# Designing a minibinder against a LysR family regulator

The target was a LysR family transcriptional regulator from Actinomycetes.

Target sequence: MELRYLEYFVAVAEERSFTRAAARLHVVQSAVSAAIKTLERELRIEILRRTSREVALTEAGEVLLPRARAIIGGVREAIDAVDGVRGVVGGRYGWG

Starting minibinder: SGKLQRLMDNFIDNFYYEGMSPEKAVKALEELMKEIEEEAKDDEEGKKKLKKLKKEAVKLAKKKYKKNPKTLKKVLKIINN

Computed backbone of the complex, before any changes:
Amino acid sequence: MELRYLEYFVAVAEERSFTRAAARLHVVQSAVSAAIKTLERELRIEILRRTSREVALTEAGEVLLPRARAIIGGVREAIDAVDGVRGVVGGRYGWG
Amino acid sequence: SGKLQRLMDNFIDNFYYEGMSPEKAVKALEELMKEIEEEAKDDEEGKKKLKKLKKEAVKLAKKKYKKNPKTLKKVLKIINN
């Protein structure tokens, strides 16, 4: 499972559209569709469904969405924490 | 309008999603196209966007329904009517 699959899933869920998600992510629609198929295969359950009007979450998708957001946010927080150490080390120990 | 763009995006999405029978997909496309045409009928910019949408949709329909000529014929009729 790659972080990118969760990012694409969150974008589709928020946009309710593969097309709008792809535009937001700056990728082609087929890459988004393929990522969702791969994620559903790994989870062995559908997380999105097509209504007559738009893309919607299944029950599994509703469960996954807040967890996917937390994982993505946790990665960002980890990166920010490391950047904070680099700033303190550079500023405090470099030139005092 | 924002509604017209959302309907157009939803129409295109039908060519990137699996898990709907060809019969249900054709019905969804037909309903969406009727709404798109109604929403665009008094909007010259909307009509221009609809023309571009139809060109893209033809290409995507041919790709998706390559092995289903009966469904492809129905979808092309929806796009071009």

All structures and outcomes here were computed, not measured in an experiment.

## Round 1: Glu56Leu

Glu56, in the binder's third helix, grazed target Gln29. With leucine there, predicted affinity was lower, and the starting design was kept. The variant could not be placed reliably, and so marginal a contact hardly explained the loss.

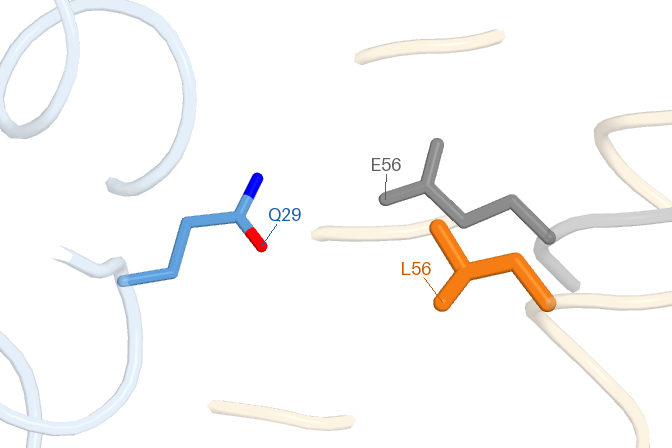
Glu56Leu near target Gln29, with the old side chain gray, the new one orange and target residues blue. The close-ups each come from a single predicted structure, whose polar contacts are dashed; the text counts only contacts that most of the models share.

## Round 2: Asn10Leu and Glu18Gln

Asn10, in the binder's first helix, lay against target Arg53 and hydrogen-bonded to its backbone, while the binder's loop residue Glu18 formed a salt bridge with target Lys37. The predicted effect was strongly negative, and both replacements were dropped. No dependable pose emerged. Leucine's side chain cannot hydrogen-bond and glutamine is uncharged, so either might have contributed.

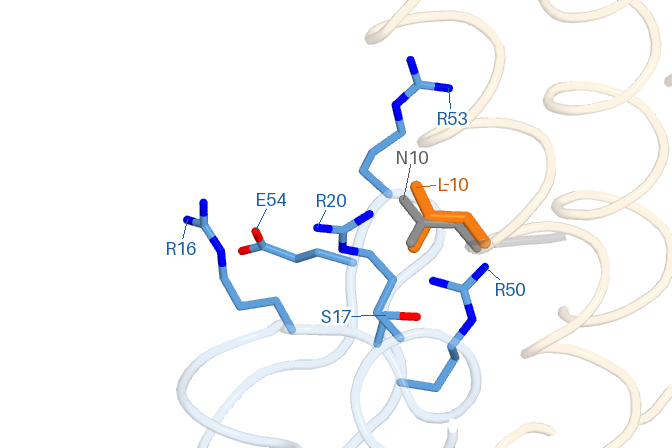
Asn10Leu with target residues including Arg50, Arg53 and Glu54.

## Round 3: Asn10Leu and Ala28Lys

Asn10 was replaced again, now alongside Ala28, which rested against target Ser52 from the binder's second helix. Predicted affinity was much lower, and the pair was discarded. The binding arrangement was uncertain. Besides any cost of leucine, lysine may have been unwelcome near the target's arginines.

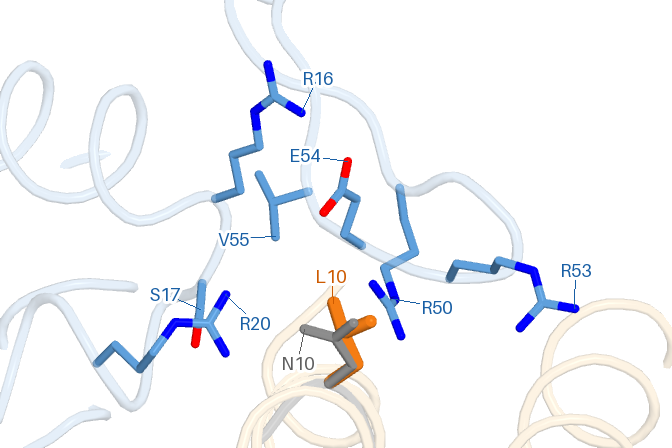
Asn10Leu laid onto the earlier design's pose, with target residues including Arg50 and Arg53.

## Round 4: Asn14Ile

Asn14, in the binder's first helix, had no lasting contact with the target. Isoleucine gave higher predicted affinity, making this the best design so far. It only brushed target Ser52, so the gain may have come from a better-supported helix or a less polar interface edge.

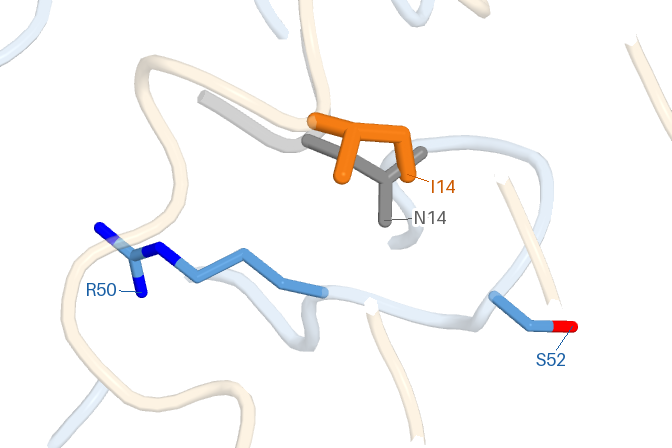
Asn14Ile beside target Arg50 and Ser52.

## Round 5: Asn10Thr and Tyr16Asn

Binder Asn10 bonded to the backbone of target Arg53. Binder Tyr16 lay against target Phe18, Gln29 and Ser30, its backbone hydrogen-bonding to Ser33. Together the replacements had a large negative predicted effect and were set aside. No reliable pose was found. Losing the broad aromatic ring was a plausible cause, although threonine's share was unknown.

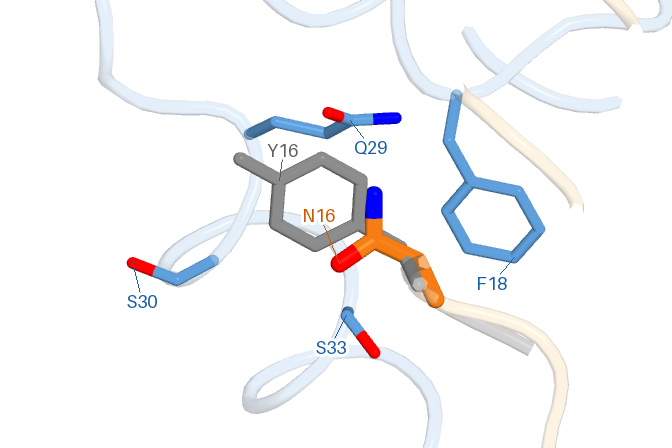
Tyr16Asn among target Phe18, Gln29, Ser30 and Ser33.

## Round 6: Asn10Lys

This time only Asn10, the binder's link to the target Arg53 backbone, was replaced. Predicted affinity was essentially unchanged, so asparagine stayed. Lysine gave up that hydrogen bond and approached the like-charged Arg53, but formed a salt bridge with target Glu54. These effects, with small shifts elsewhere, may have cancelled.

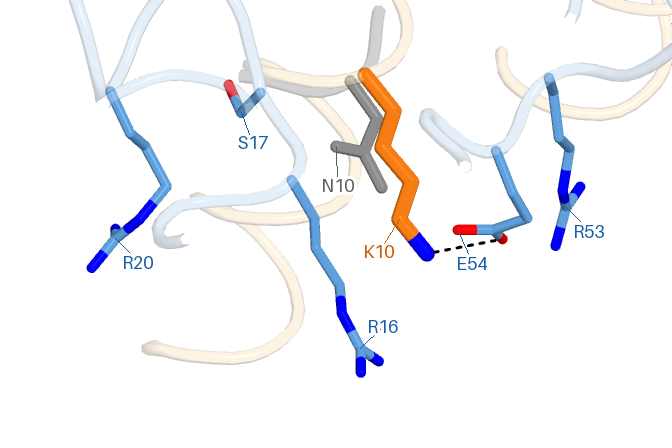
Asn10Lys with target residues including Arg53 and Glu54.

## Round 7: Ala28Val and Glu35Leu

In the binder's second helix, Ala28 touched target Ser52 and Glu35 formed a salt bridge with target Arg53. Predicted affinity fell, and neither replacement was retained. Val28 merely skimmed Ser52 and Arg53, while Leu35 and binder Leu32 settled against Arg53. Nonpolar contact perhaps compensated poorly for the lost charge pair.

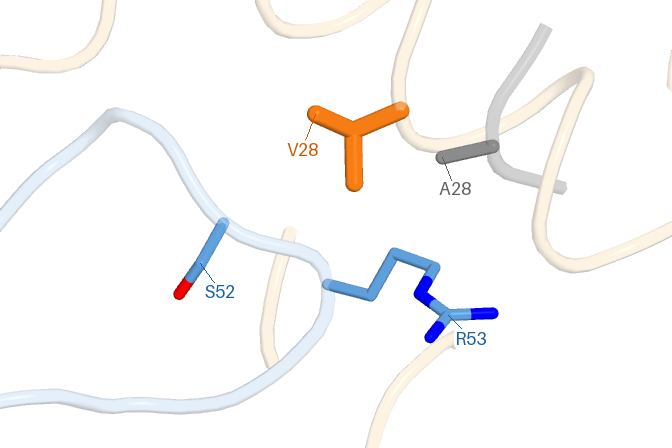
Ala28Val near target Ser52 and Arg53.

## Round 8: Asn10Ser

Binder Asn10, still bonded to the target Arg53 backbone, became serine. The predicted effect was positive, and this became the best design so far. Ser10 preserved the hydrogen bond and nestled against Arg53, suggesting that a smaller polar side chain did the same job with a closer fit.

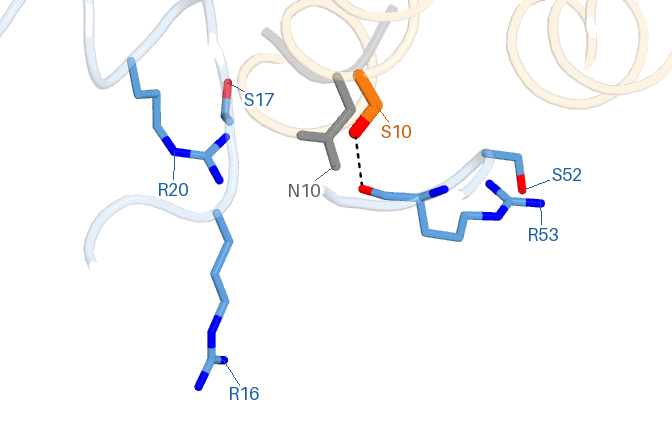
Asn10Ser with target residues including Ser52 and Arg53.

## Round 9: Ala25Asn

Ala25, in the binder's second helix, made no persistent target contact. Asparagine lowered predicted affinity and was not adopted. It found no partner either, so it may have sacrificed alanine's strong helix preference for nothing in return.

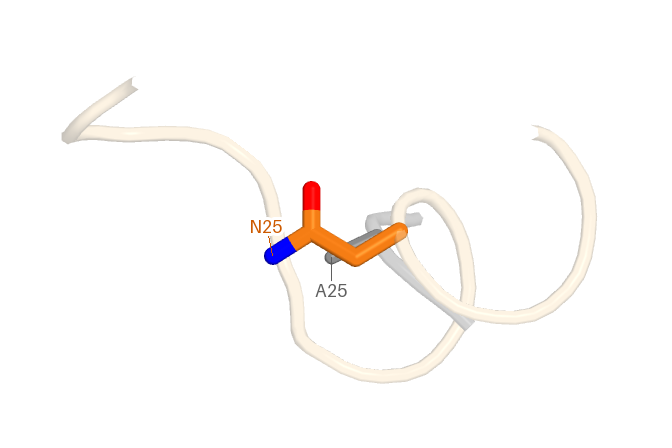
Ala25Asn, with no target residue close enough to be drawn.

## Round 10: Leu32Asn

Leu32, also in the binder's second helix, leaned on target Arg53. The predicted effect of asparagine was negative, so leucine remained. Asn32 hydrogen-bonded to the target Ser52 backbone, and binder Glu18 regained its bridge to Lys37. Apparently these did not make up for leucine's nonpolar contact with arginine or its support of the helix.

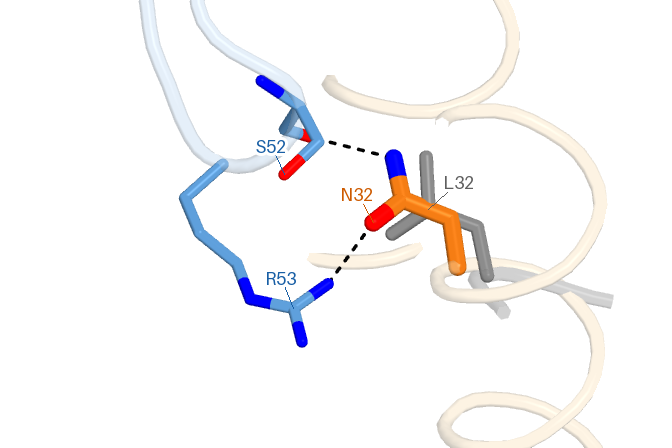
Leu32Asn beside target Ser52 and Arg53.

## Round 11: Asp9Ser and Glu31Asp

Asp9, in the binder's first helix, touched target Thr19 and formed a salt bridge with Arg20, whereas binder Glu31 had no regular partner. Predicted affinity dropped sharply, and the pair was rejected. Ser9 still touched Arg20 but lost the bridge and the Thr19 contact. That was the likelier cause, though Asp31, still unpartnered, could have weakened its helix.

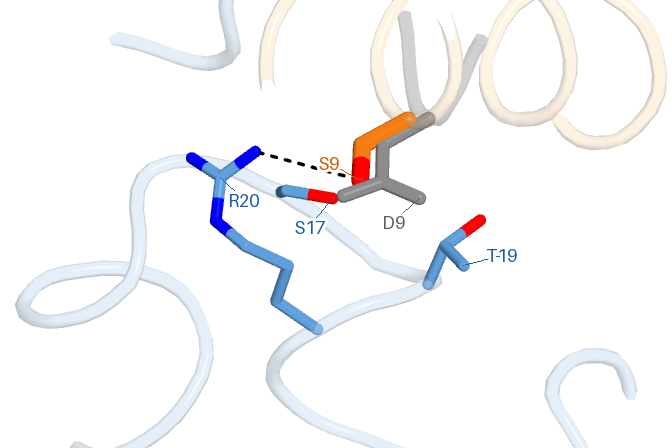
Asp9Ser near target Ser17, Thr19 and Arg20.

## Round 12: Tyr17Phe and Ala28Asp

The binder's loop residue Tyr17 contacted target Phe18, Arg50, Thr51 and Val55 and hydrogen-bonded to the Thr51 backbone. Binder Ala28 touched target Ser52. Predicted affinity was higher, and both replacements entered the best design so far.

Phe17 left Thr51 and reached target Leu48 and Arg49, keeping its other contacts. Asp28 stayed against Ser52, and binder Ser10 and Ile14 engaged target Arg50. The ring may have seated better without its hydroxyl, or aspartate may have suited the positive surroundings; the two were not separated.

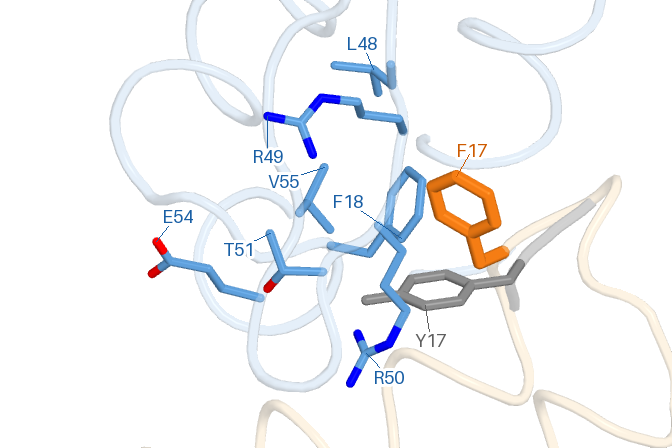
Tyr17Phe among target residues including Phe18, Leu48, Arg49, Arg50 and Val55.

## Round 13: Asp13Glu and Glu18Trp

Asp13, in the binder's first helix, sat against target Ser17 and Phe18, hydrogen-bonding to Ser17, Thr19 and the backbone of Phe18 and Thr19. Binder Glu18 only grazed target Ser33 and Lys37. The predicted effect was severely negative, and neither replacement was kept. The pose became uncertain. Glutamate's extra length may have disrupted the hydrogen bonds, but tryptophan's bulk could also have interfered.

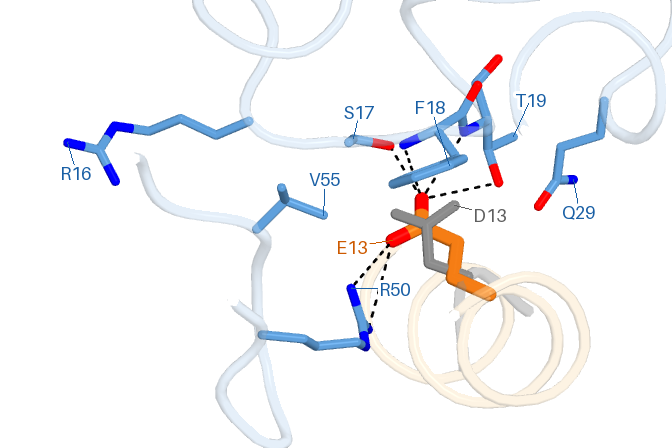
Asp13Glu with target residues including Ser17, Phe18 and Thr19.

## Round 14: Gly2Ser and Ala25Asn

Neither Gly2, at the start of the binder's first helix, nor binder Ala25 consistently touched the target. Predicted affinity rose, giving a new best design so far.

Ser2 made no lasting contact, but Asn25 hydrogen-bonded to target Arg50, which now formed a salt bridge with binder Asp28 and released binder Ser10. Binder Phe17 lost touch with target Val55. Unlike in round 9, asparagine had a partner, perhaps because the round 12 replacements had repositioned Arg50. A contribution from Ser2 could not be excluded.

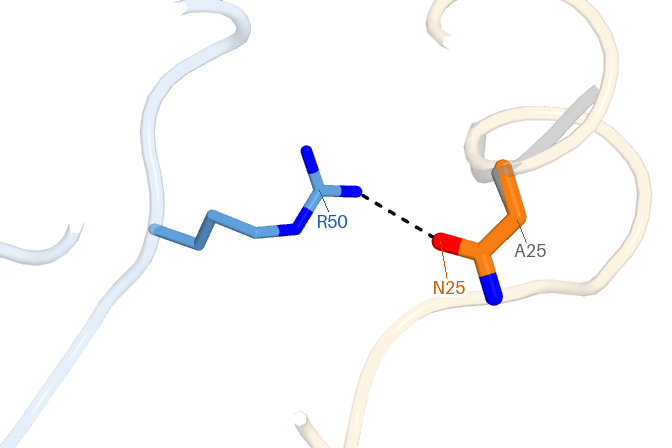
Ala25Asn beside target Arg50.

## Round 15: Glu30Lys and Glu37Lys

Glu30 and Glu37, in the binder's second helix, had no stable target contacts. Reversing both charges had a neutral predicted effect, and the glutamates stayed. Neither lysine engaged the target, which probably explained the tolerance.

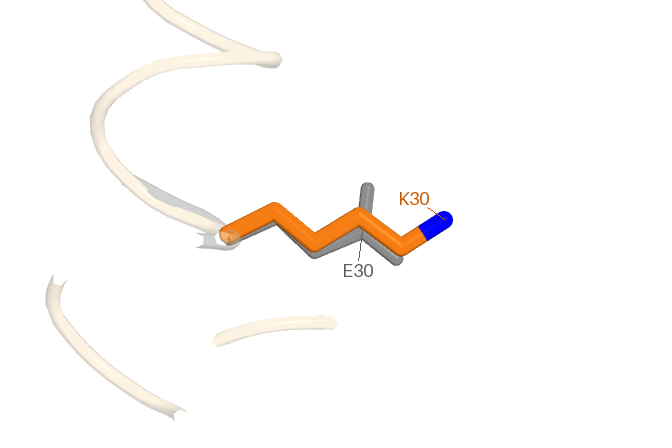
Glu30Lys, with no target residue close enough to be drawn.

## Round 16: Asp13Tyr and Tyr16His

Binder Asp13 held its hydrogen bonds along target Ser17 to Thr19, and binder Tyr16 covered target Phe18, Gln29 and Ser30. Predicted affinity was far lower, and the pair was abandoned. No trustworthy pose resulted. Tyrosine could hardly mimic a compact carboxylate, and histidine offered a smaller, more polar ring, so either may have been responsible.

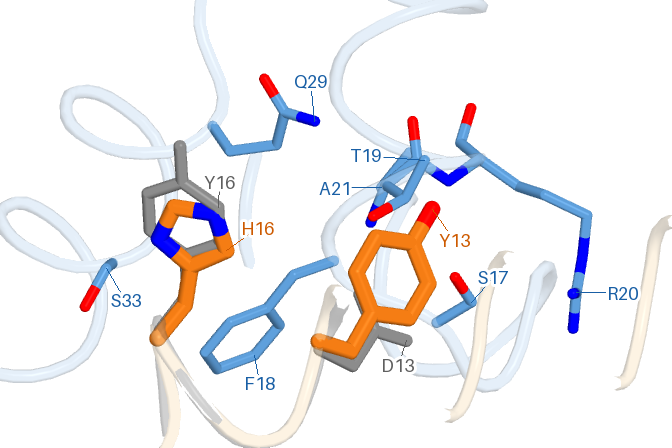
Asp13Tyr and Tyr16His laid onto the earlier design's pose, with target residues including Ser17, Phe18, Thr19 and Gln29.

## Round 17: Lys34Glu

Lys34, in the binder's second helix, lacked a steady target partner. Predicted affinity was about the same with glutamate, so lysine was retained. Glu34 also stayed clear of the target, suggesting that charge mattered little here.

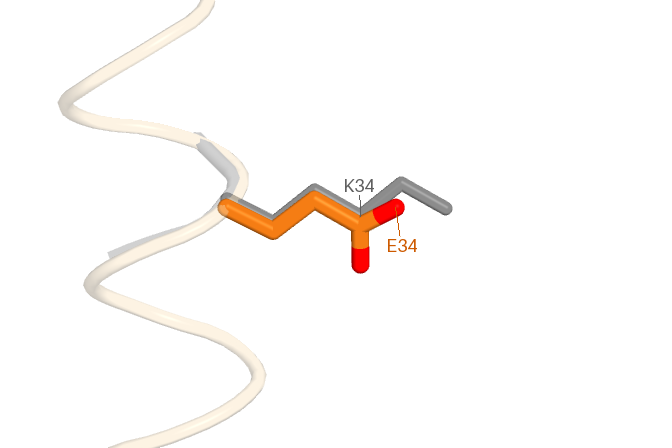
Lys34Glu, with no target residue close enough to be drawn.

## What the target wants from a binder

The best design overall came from round 14 and carried Gly2Ser, Asn10Ser, Asn14Ile, Tyr17Phe, Ala25Asn and Ala28Asp. Its interface was modelled with confidence, and its predicted affinity was much higher than at the start.

Final minibinder: SSKLQRLMDSFIDIFYFEGMSPEKNVKDLEELMKEIEEEAKDDEEGKKKLKKLKKEAVKLAKKKYKKNPKTLKKVLKIINN

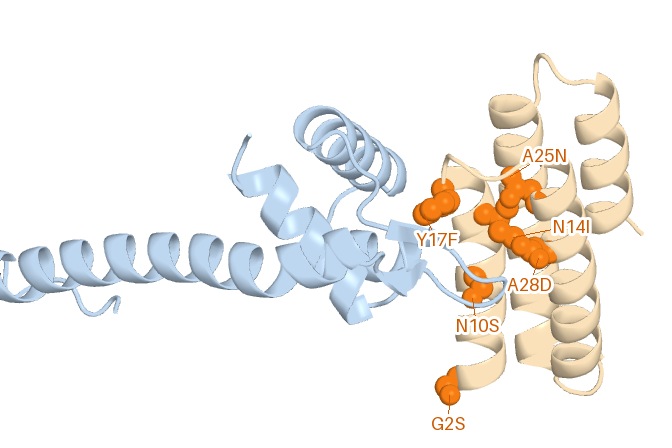
The final complex, with the target pale blue, the binder pale orange and side chains that differ from the start as orange spheres.

The predictions favored acidic binder residues facing the target's positive charges: Asp9 at Arg20, Glu18 at Lys37, Asp28 at Arg50 and Glu35 at Arg53. They also favored short polar side chains at target backbone groups, with Asp13 at Phe18 and Thr19 and Ser10 at Arg53. Binder Tyr16 and Phe17 supplied aromatic contact around target Phe18, while binder Ile14 and Met20 lay against Arg50 and Leu32 against Arg53. Binder Asn25 appeared only in a favored design when it could reach Arg50.

The predictions argued against making binder position 32 polar. They also disfavored removing the acids at 9 and 35, enlarging Asp13 or shrinking Tyr16, although that evidence came from paired replacements. Charge reversals away from the interface, at binder positions 30, 34 and 37, made little predicted difference.